Researcher: The surface this minibinder covers on its target, an acylphosphatase, takes in one face of a helix, the loop leading into it and a neighbouring loop.

The target reads: MVCYQIRVVGKVQGVFYRASTKTVADELGVKGWVKNELDGSVLIEAEGTKDKLIDLMAWCKKGPLHAKVDSIERTEVDLKHHNVFLIRH

The starting binder, 88 residues long, reads: GRPPLTILYDVKEGILYDKYGNVVARVSYEEMIEELERIFKNSERFQVFIEEGDDEIIEREVTRDELRRVLESYSESGTRYVMVRELN

A model of the two together, with the target as the first chain:
């Protein structure tokens, strides 16, 4: 079990990125949260097995149909023991 | 079984997409509801996400009997996206 914060930079707000991230996370069994940041990026905290987080990040690089992802940045953080995956404000 | 179906409706464009971005149909908001019922004819439970123009996302779990009523309760003018994912 590891926990990553993933910052997604690009045209990623107002394109259903957060809801799409939650559906993928739920399918993978990944817990945590996703939120829009004031600077226009999307921030994800994702907790799960490393192979599931690799799968999630592969999806994050593409995003939903109308997103244009320029880059992602991953940082490993301490485990938080998330029980669900949430969309945050 | 097949993977769960996920369909996205872009209200501004009037287009239904599958989760891979392929166009499924071009329909009005009212026709979208009929098309979703047809696409999901064998599904009994759904997760529905509504994105409104003020960055608000509404998430609901609904049964087949509730699906039309729930989708009809949202304003076309205030809605940006509708996504429906089947549950087992």
């Amino acid at each position: 079990m590891v926990c990553y914060q993933i910052r997604v930079v690009g045209k990623v707000q107002g394109v259903f990125y957060r809801a799409s991230t939650k559906t993928v996370a739920d399918e993978l069994g990944v817990k945590g949260w996703v939120k829009n940041e004031l600077d226009g990026s999307v921030l994800i905290e994702a907790e799960g097995t490393k192979d599931k987080l690799i799968d999630l990040m592969a999806w994050c690089k593409k995003g939903p149909l109308h997103a244009k992802v320029d880059s992602i940045e991953r940082t490993e953080v301490d485990l938080k023991h998330h029980n669900v995956f949430l969309i945050r404000h | 079984g097949r993977p769960p179906l996920t369909i996205l409706y872009d209200v501004k464009e009037g287009i239904l997409y599958d989760k891979y971005g392929n166009v499924v149909a071009r329909v009005s908001y009212e026709e979208m509801i009929e098309e979703l019922e047809r696409i999901f004819k064998n599904s009994e439970r759904f997760q529905v996400f509504i994105e409104e123009g003020d960055d608000e996302i509404i998430e609901r779990e609904v049964t087949r009997d509730e699906l039309r009523r729930v989708l009809e309760s949202y304003s076309e003018s205030g809605t940006r996206y509708v996504m429906v994912r089947e549950l087992n």

How do they meet?

Modeller: Every structure and every change in binding here is a computer prediction, with no laboratory measurement behind it. The binder lays its strands across that surface. Its L8, F49, E51, Y81 and M83 gather around target F16, while its D10 and Y17 reach target H66. Binder D55 forms a salt bridge with target R18, E59 with target K22, and R85 with target D26 and E27.

Researcher: What does D10N/Y74F do?

Modeller: The candidate is more likely to bind, by the model, and becomes the incumbent, the design that subsequent replacements build on. On strand 1, the neutral N10 keeps the aspartate's hydrogen bond to target H66 and also rests against that residue. Loop position 74 has no lasting target contact with either ring. Elsewhere, binder R80 meets target G14, and binder D55 loses its hydrogen bond to target N36. An amide may suit the histidine better, but neither replacement can be credited alone.

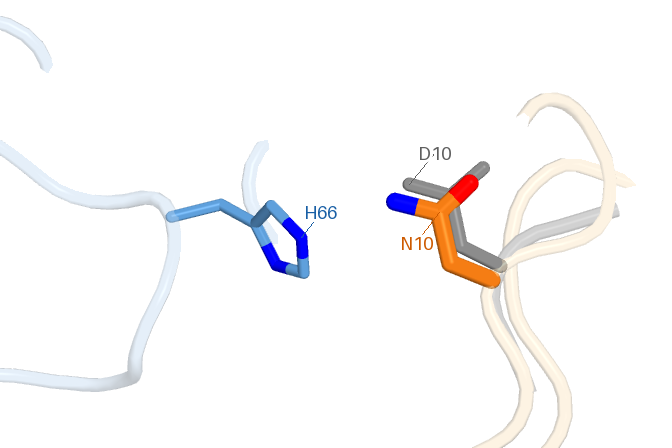
D10N beside target H66, with the old side chain gray, the new one orange and the target's residues blue. These views use one predicted model apiece and draw its polar contacts as dashes; the text goes by what most predictions agree on, which may be fewer bonds.

Researcher: And F49L/F74Y?

Modeller: Binding becomes far less likely in the prediction. On strand 4, the incumbent's F49 lies against target F16, A19, K22, T23 and I87, whereas the candidate cannot be placed reliably. Since F74Y only restores a starting residue without steady contacts, I suspect that leucine fails to fill the ring's space.

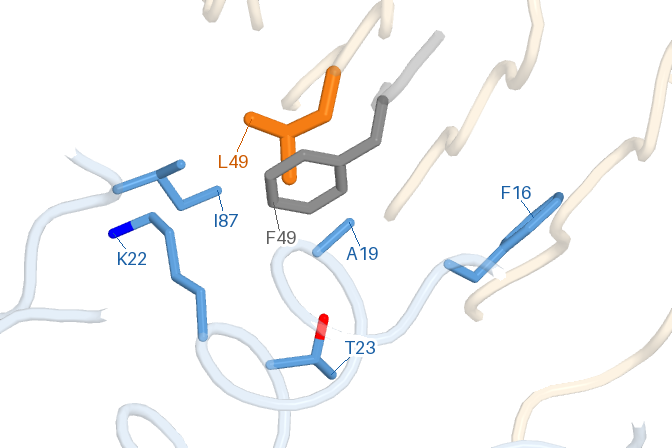
F49L with target F16, A19, K22, T23 and I87.

Researcher: How does Q47N/E51S/Y81L fare?

Modeller: By the model, it is less likely to bind. In the incumbent, Q47 grazes target K22 and D26, E51 touches target G14 and F16 and hydrogen-bonds to the F16 backbone, and Y81 covers target V15 and F16. All three replacements shorten the side chain and may leave those partners out of reach, but the candidate's pose is too uncertain to say which matters.

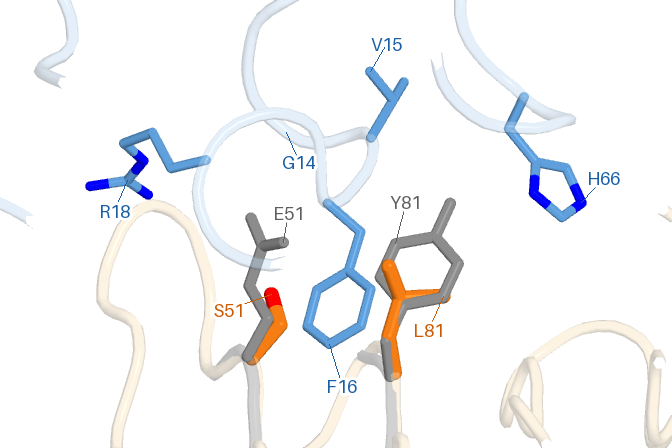
Y81L and E51S, laid onto the earlier design's pose, with target G14, V15, F16, R18 and H66.

Researcher: What about L8I, on strand 1?

Modeller: The model finds this one more likely to bind, so it is carried forward. Both isomers contact target F16. Isoleucine branches nearer the backbone, which generally suits a strand and may steady this one. The contacts themselves do not explain the gain: binder F49 loses target T23, binder I57 loses target F16, and binder E51 loses its hydrogen bond to the F16 backbone.

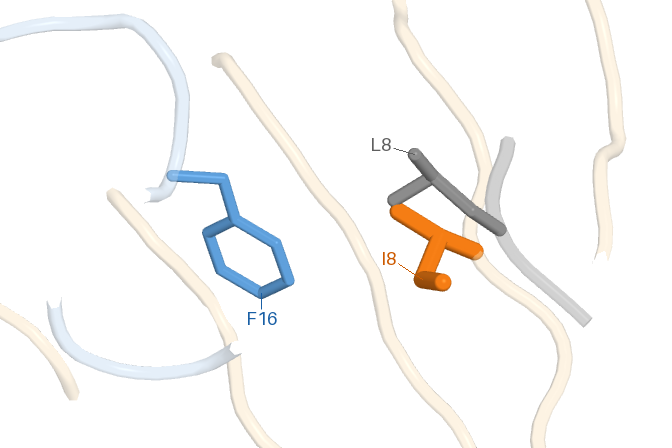
L8I next to target F16.

Researcher: What follows from E51D/E59K?

Modeller: A candidate far less likely to bind, according to the model, with no dependable pose. The incumbent's E51 leans on target F16, and its E59, on strand 5, brushes target K22 and I87. Aspartate may be too short to reach the target loop, and lysine may be repelled by target K22. Either could be responsible.

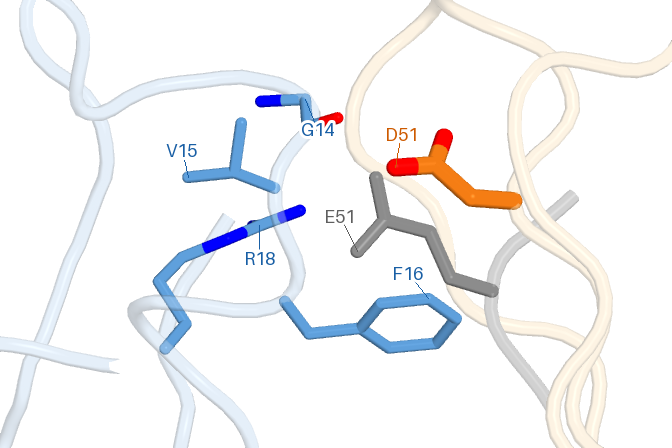
E51D with target G14, V15, F16 and R18.

Researcher: And the charge reversal E52K?

Modeller: It is predicted to be more likely to bind and takes over as incumbent. Neither side chain at this strand 4 position holds a contact with the target. Binder F49 regains target T23, while binder R85 gives up its salt bridge to target D26, so the benefit is presumably indirect.

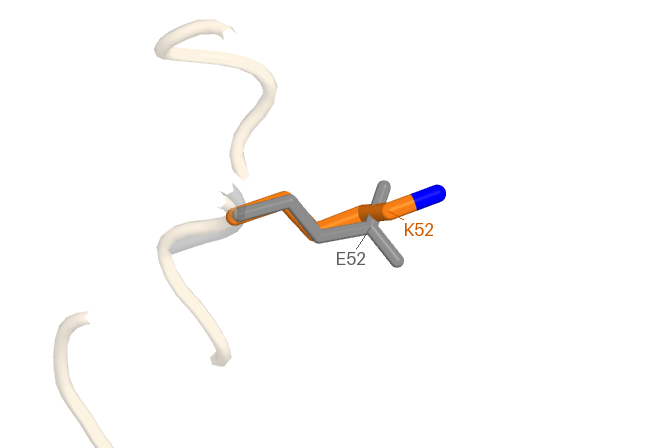
E52K, with no target residue close enough to draw.

Researcher: How about E51V/M83L?

Modeller: That pair leaves the binder far less likely to bind, by the model. In the incumbent, E51 touches target F16 and again hydrogen-bonds to its backbone, while M83, on strand 6, spans target F16 and T23. Valine's side chain cannot make that bond, and leucine lacks methionine's flexible reach. Both explanations are plausible, but there is no trustworthy pose to check them against.

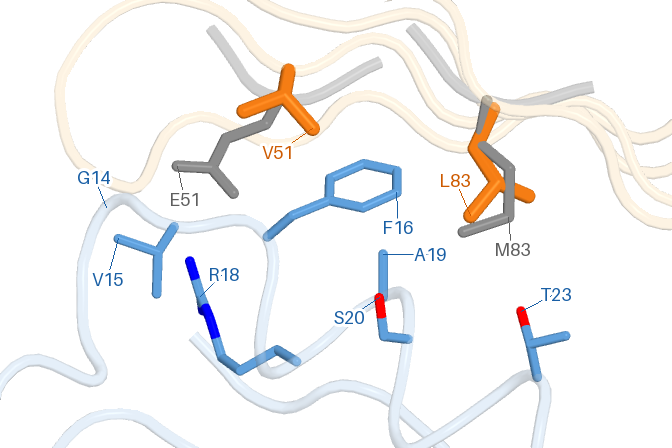
M83L and E51V with target residues including F16, A19 and T23.

Researcher: What happens with I7R/K19R/E61K?

Modeller: The model rates binding more likely, and all three are kept. In a binder loop, R19 preserves the lysine's salt bridge to target E27. Strand positions 7 and 61 have no stable target contact before or after. Arginine's broad charged group may pair better with the glutamate, or the added positive charge may help, but the contributions cannot be separated.

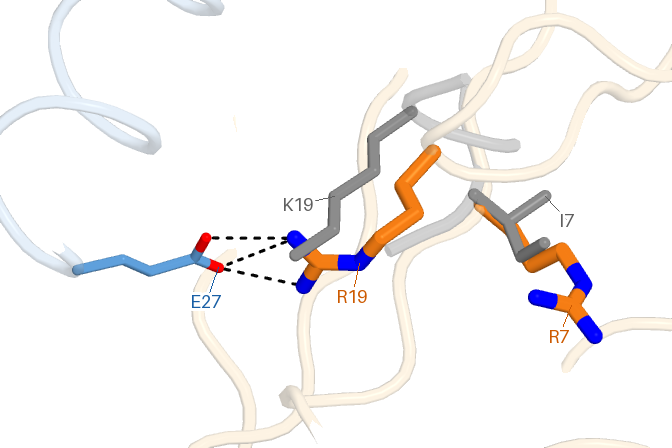
K19R and I7R with target E27.

Researcher: What does Y17V do on strand 2?

Modeller: It makes binding less likely, as modelled. The tyrosine lies against target L65 and H66, whereas valine only skims L65. Target H66 also loses its packing with binder N10 and a hydrogen bond from binder E13. The large ring seems to support a whole cluster of contacts at this loop.

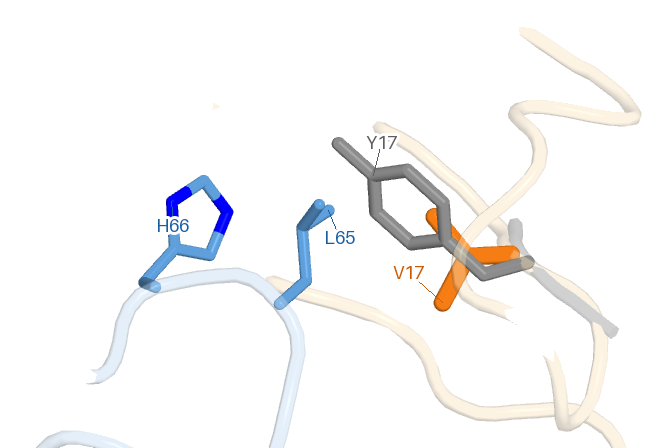
Y17V beside target L65 and H66.

Researcher: And R60V, on strand 5?

Modeller: The predicted chance of binding is about the same, so the incumbent stays. Neither residue engages the target steadily. Binder R80 comes away from target G14, apparently at little cost.

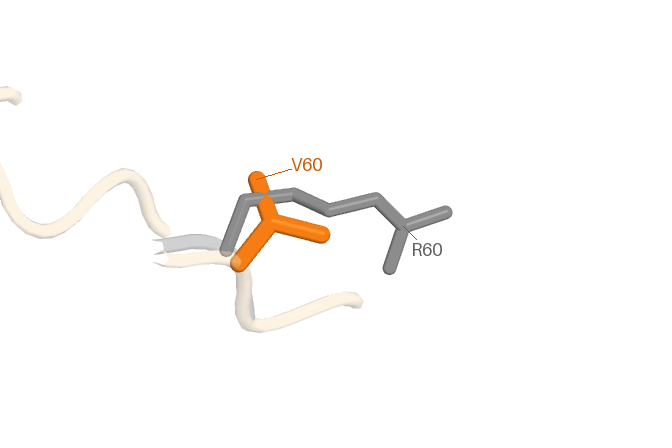
R60V, with no target residue within drawing range.

Researcher: What comes of T6I, on strand 1?

Modeller: This candidate is far less likely to bind, the model says. Threonine has no regular target contact, and isoleucine just reaches target T23 and E27. Meanwhile binder F49 and R85 both lose target T23, and binder R80 loses target G14. The bulkier, nonpolar side chain may disturb how the sheet sits on the target helix.

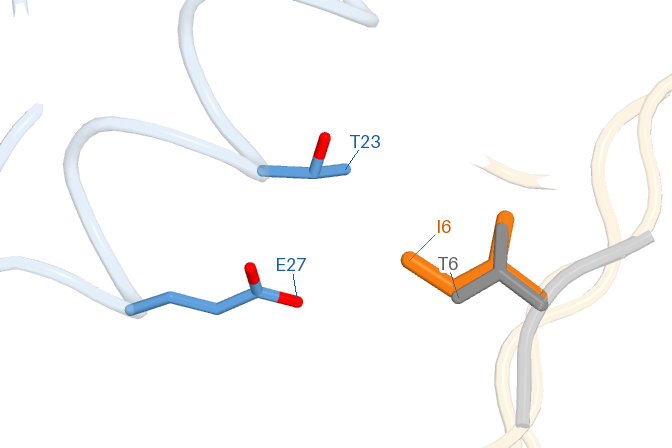
T6I with target T23 and E27.

Researcher: What about three tyrosines, I8Y/F49Y/I57Y?

Modeller: By the model, binding is far less likely, and no convincing arrangement emerges. In the incumbent, I8 touches target F16, I57 touches target R18 and I87, and F49 sits in the patch around target A19. Larger rings at 8 and 57 could crowd the interface, and a hydroxyl at 49 could be buried without a partner. None is singled out.

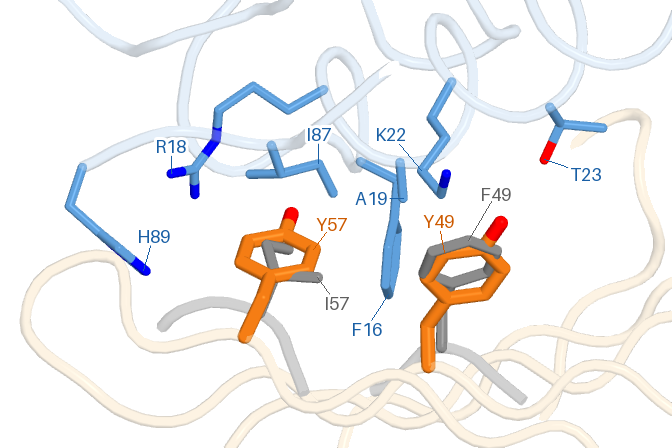
F49Y and I57Y with target residues including F16, R18, A19 and I87.

Researcher: How does P3R/T6I compare with the incumbent?

Modeller: It comes out less likely to bind in the prediction. Unlike the proline, binder R3 forms a salt bridge from its loop to target E27, but binder R85 loses its own bridge there. I6 again grazes target T23 and E27, and binder F49 again loses T23. The setback is smaller than with T6I alone, suggesting that arginine partly compensates.

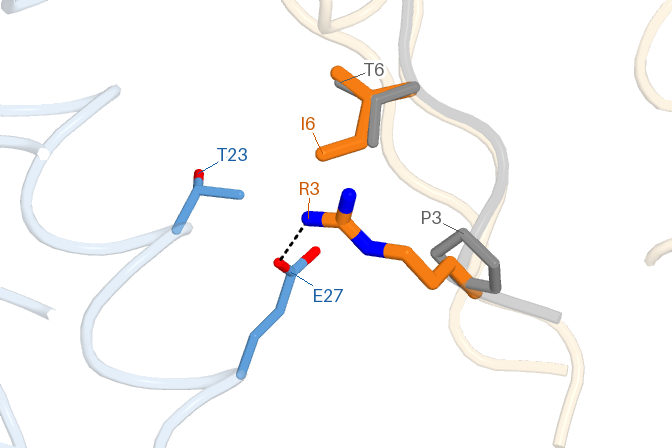
P3R and T6I with target T23 and E27.

Researcher: And F49L by itself?

Modeller: The model judges it far less likely to bind. Phenylalanine touches target F16, A19, K22, T23 and I87, and leucine retains only A19. Binder E59 also slips off target K22, and binder M83 and R85 off target T23. This isolates position 49: being hydrophobic is apparently not enough, and the broad, flat ring probably helps seat its neighbours too.

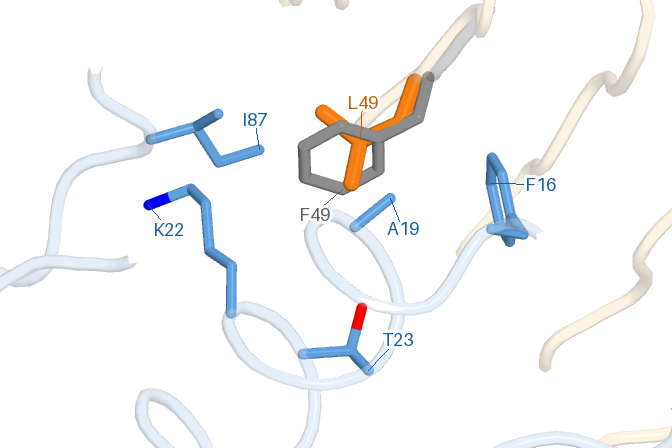
F49L among target F16, A19, K22, T23 and I87.

Researcher: What does E34D do, in the binder's first helix?

Modeller: It leaves binding about as likely as before, by the model, and is not adopted. The charge is conserved and neither side chain has a persistent target contact, which fits that result.

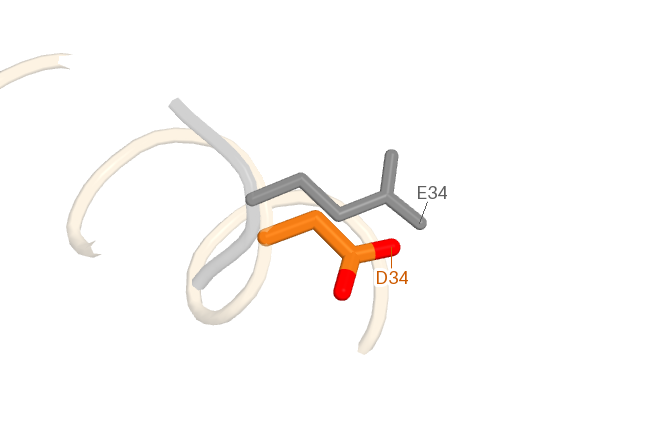
E34D, with no target residue near enough to show.

Researcher: And E30R/R60V?

Modeller: Predicted binding is essentially unchanged, and the incumbent remains. Helix position 30 and strand position 60 make no steady target contact in either form, which may be why their charges can change so freely.

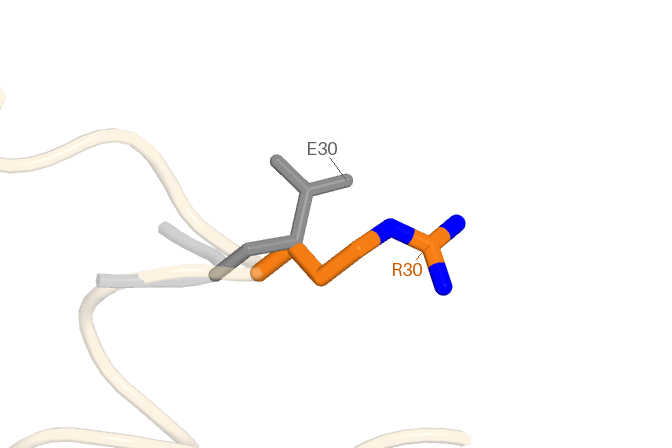
E30R, with no target residue close enough to appear.

Researcher: What about F46L/G53E?

Modeller: The candidate is more likely to bind, by the model, and replaces the incumbent. Neither position 46, on strand 4, nor loop position 53 has a lasting target contact before or after. Binder M83 gains contact with target A19, perhaps through a small adjustment of the sheet, but which replacement causes it is unresolved.

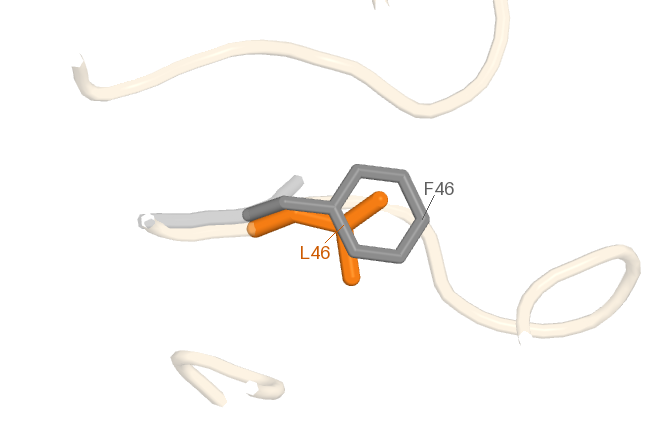
F46L, with no target residue near enough to draw.

Researcher: Which design is best overall?

Modeller: That last incumbent, carrying I7R/L8I/D10N/K19R/F46L/E52K/G53E/E61K/Y74F. The model finds it far more likely to bind than the start and is confident of its interface.

Its sequence is: GRPPLTRIYNVKEGILYDRYGNVVARVSYEEMIEELERIFKNSERLQVFIEKEDDEIIERKVTRDELRRVLESFSESGTRYVMVRELN

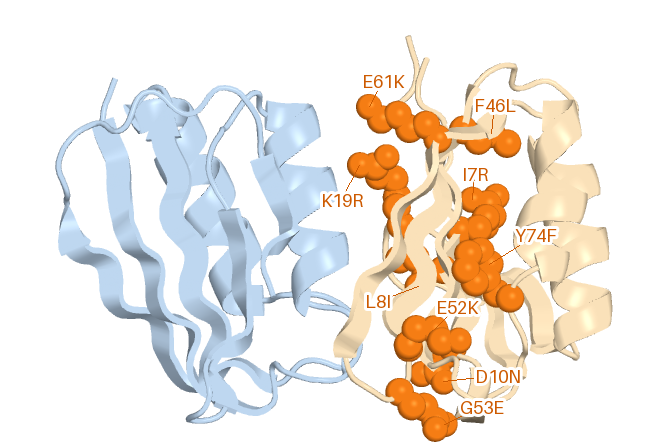
The whole final complex, with the target pale blue, the binder pale orange and side chains that differ from the start as orange spheres.

Researcher: So what does this target want from a binder?

Modeller: The predictions favor a closely fitted, largely nonpolar sheet over target F16 and the adjoining helix. Phenylalanine at binder position 49 has the clearest support, and isoleucine is preferred to leucine at 8. Binder Y81, M83 and I57 extend that surface, and E51 supplies a long side chain that hydrogen-bonds to the target F16 backbone. Those four look worth keeping, though they are only ever replaced in combinations.

At target L65 and H66, the predictions favor a large ring at binder position 17, with polar N10 and E13 alongside. Opposite charges line the edge: binder R19 and R85 face target E27, and binder E59 faces target K22.

They disfavor shrinking binder F49 or Y17, placing isoleucine at 6, loading the centre with tyrosines, and combinations that shorten E51. Binder positions without steady contacts, such as 52, can still improve predicted binding, for reasons the contacts leave open.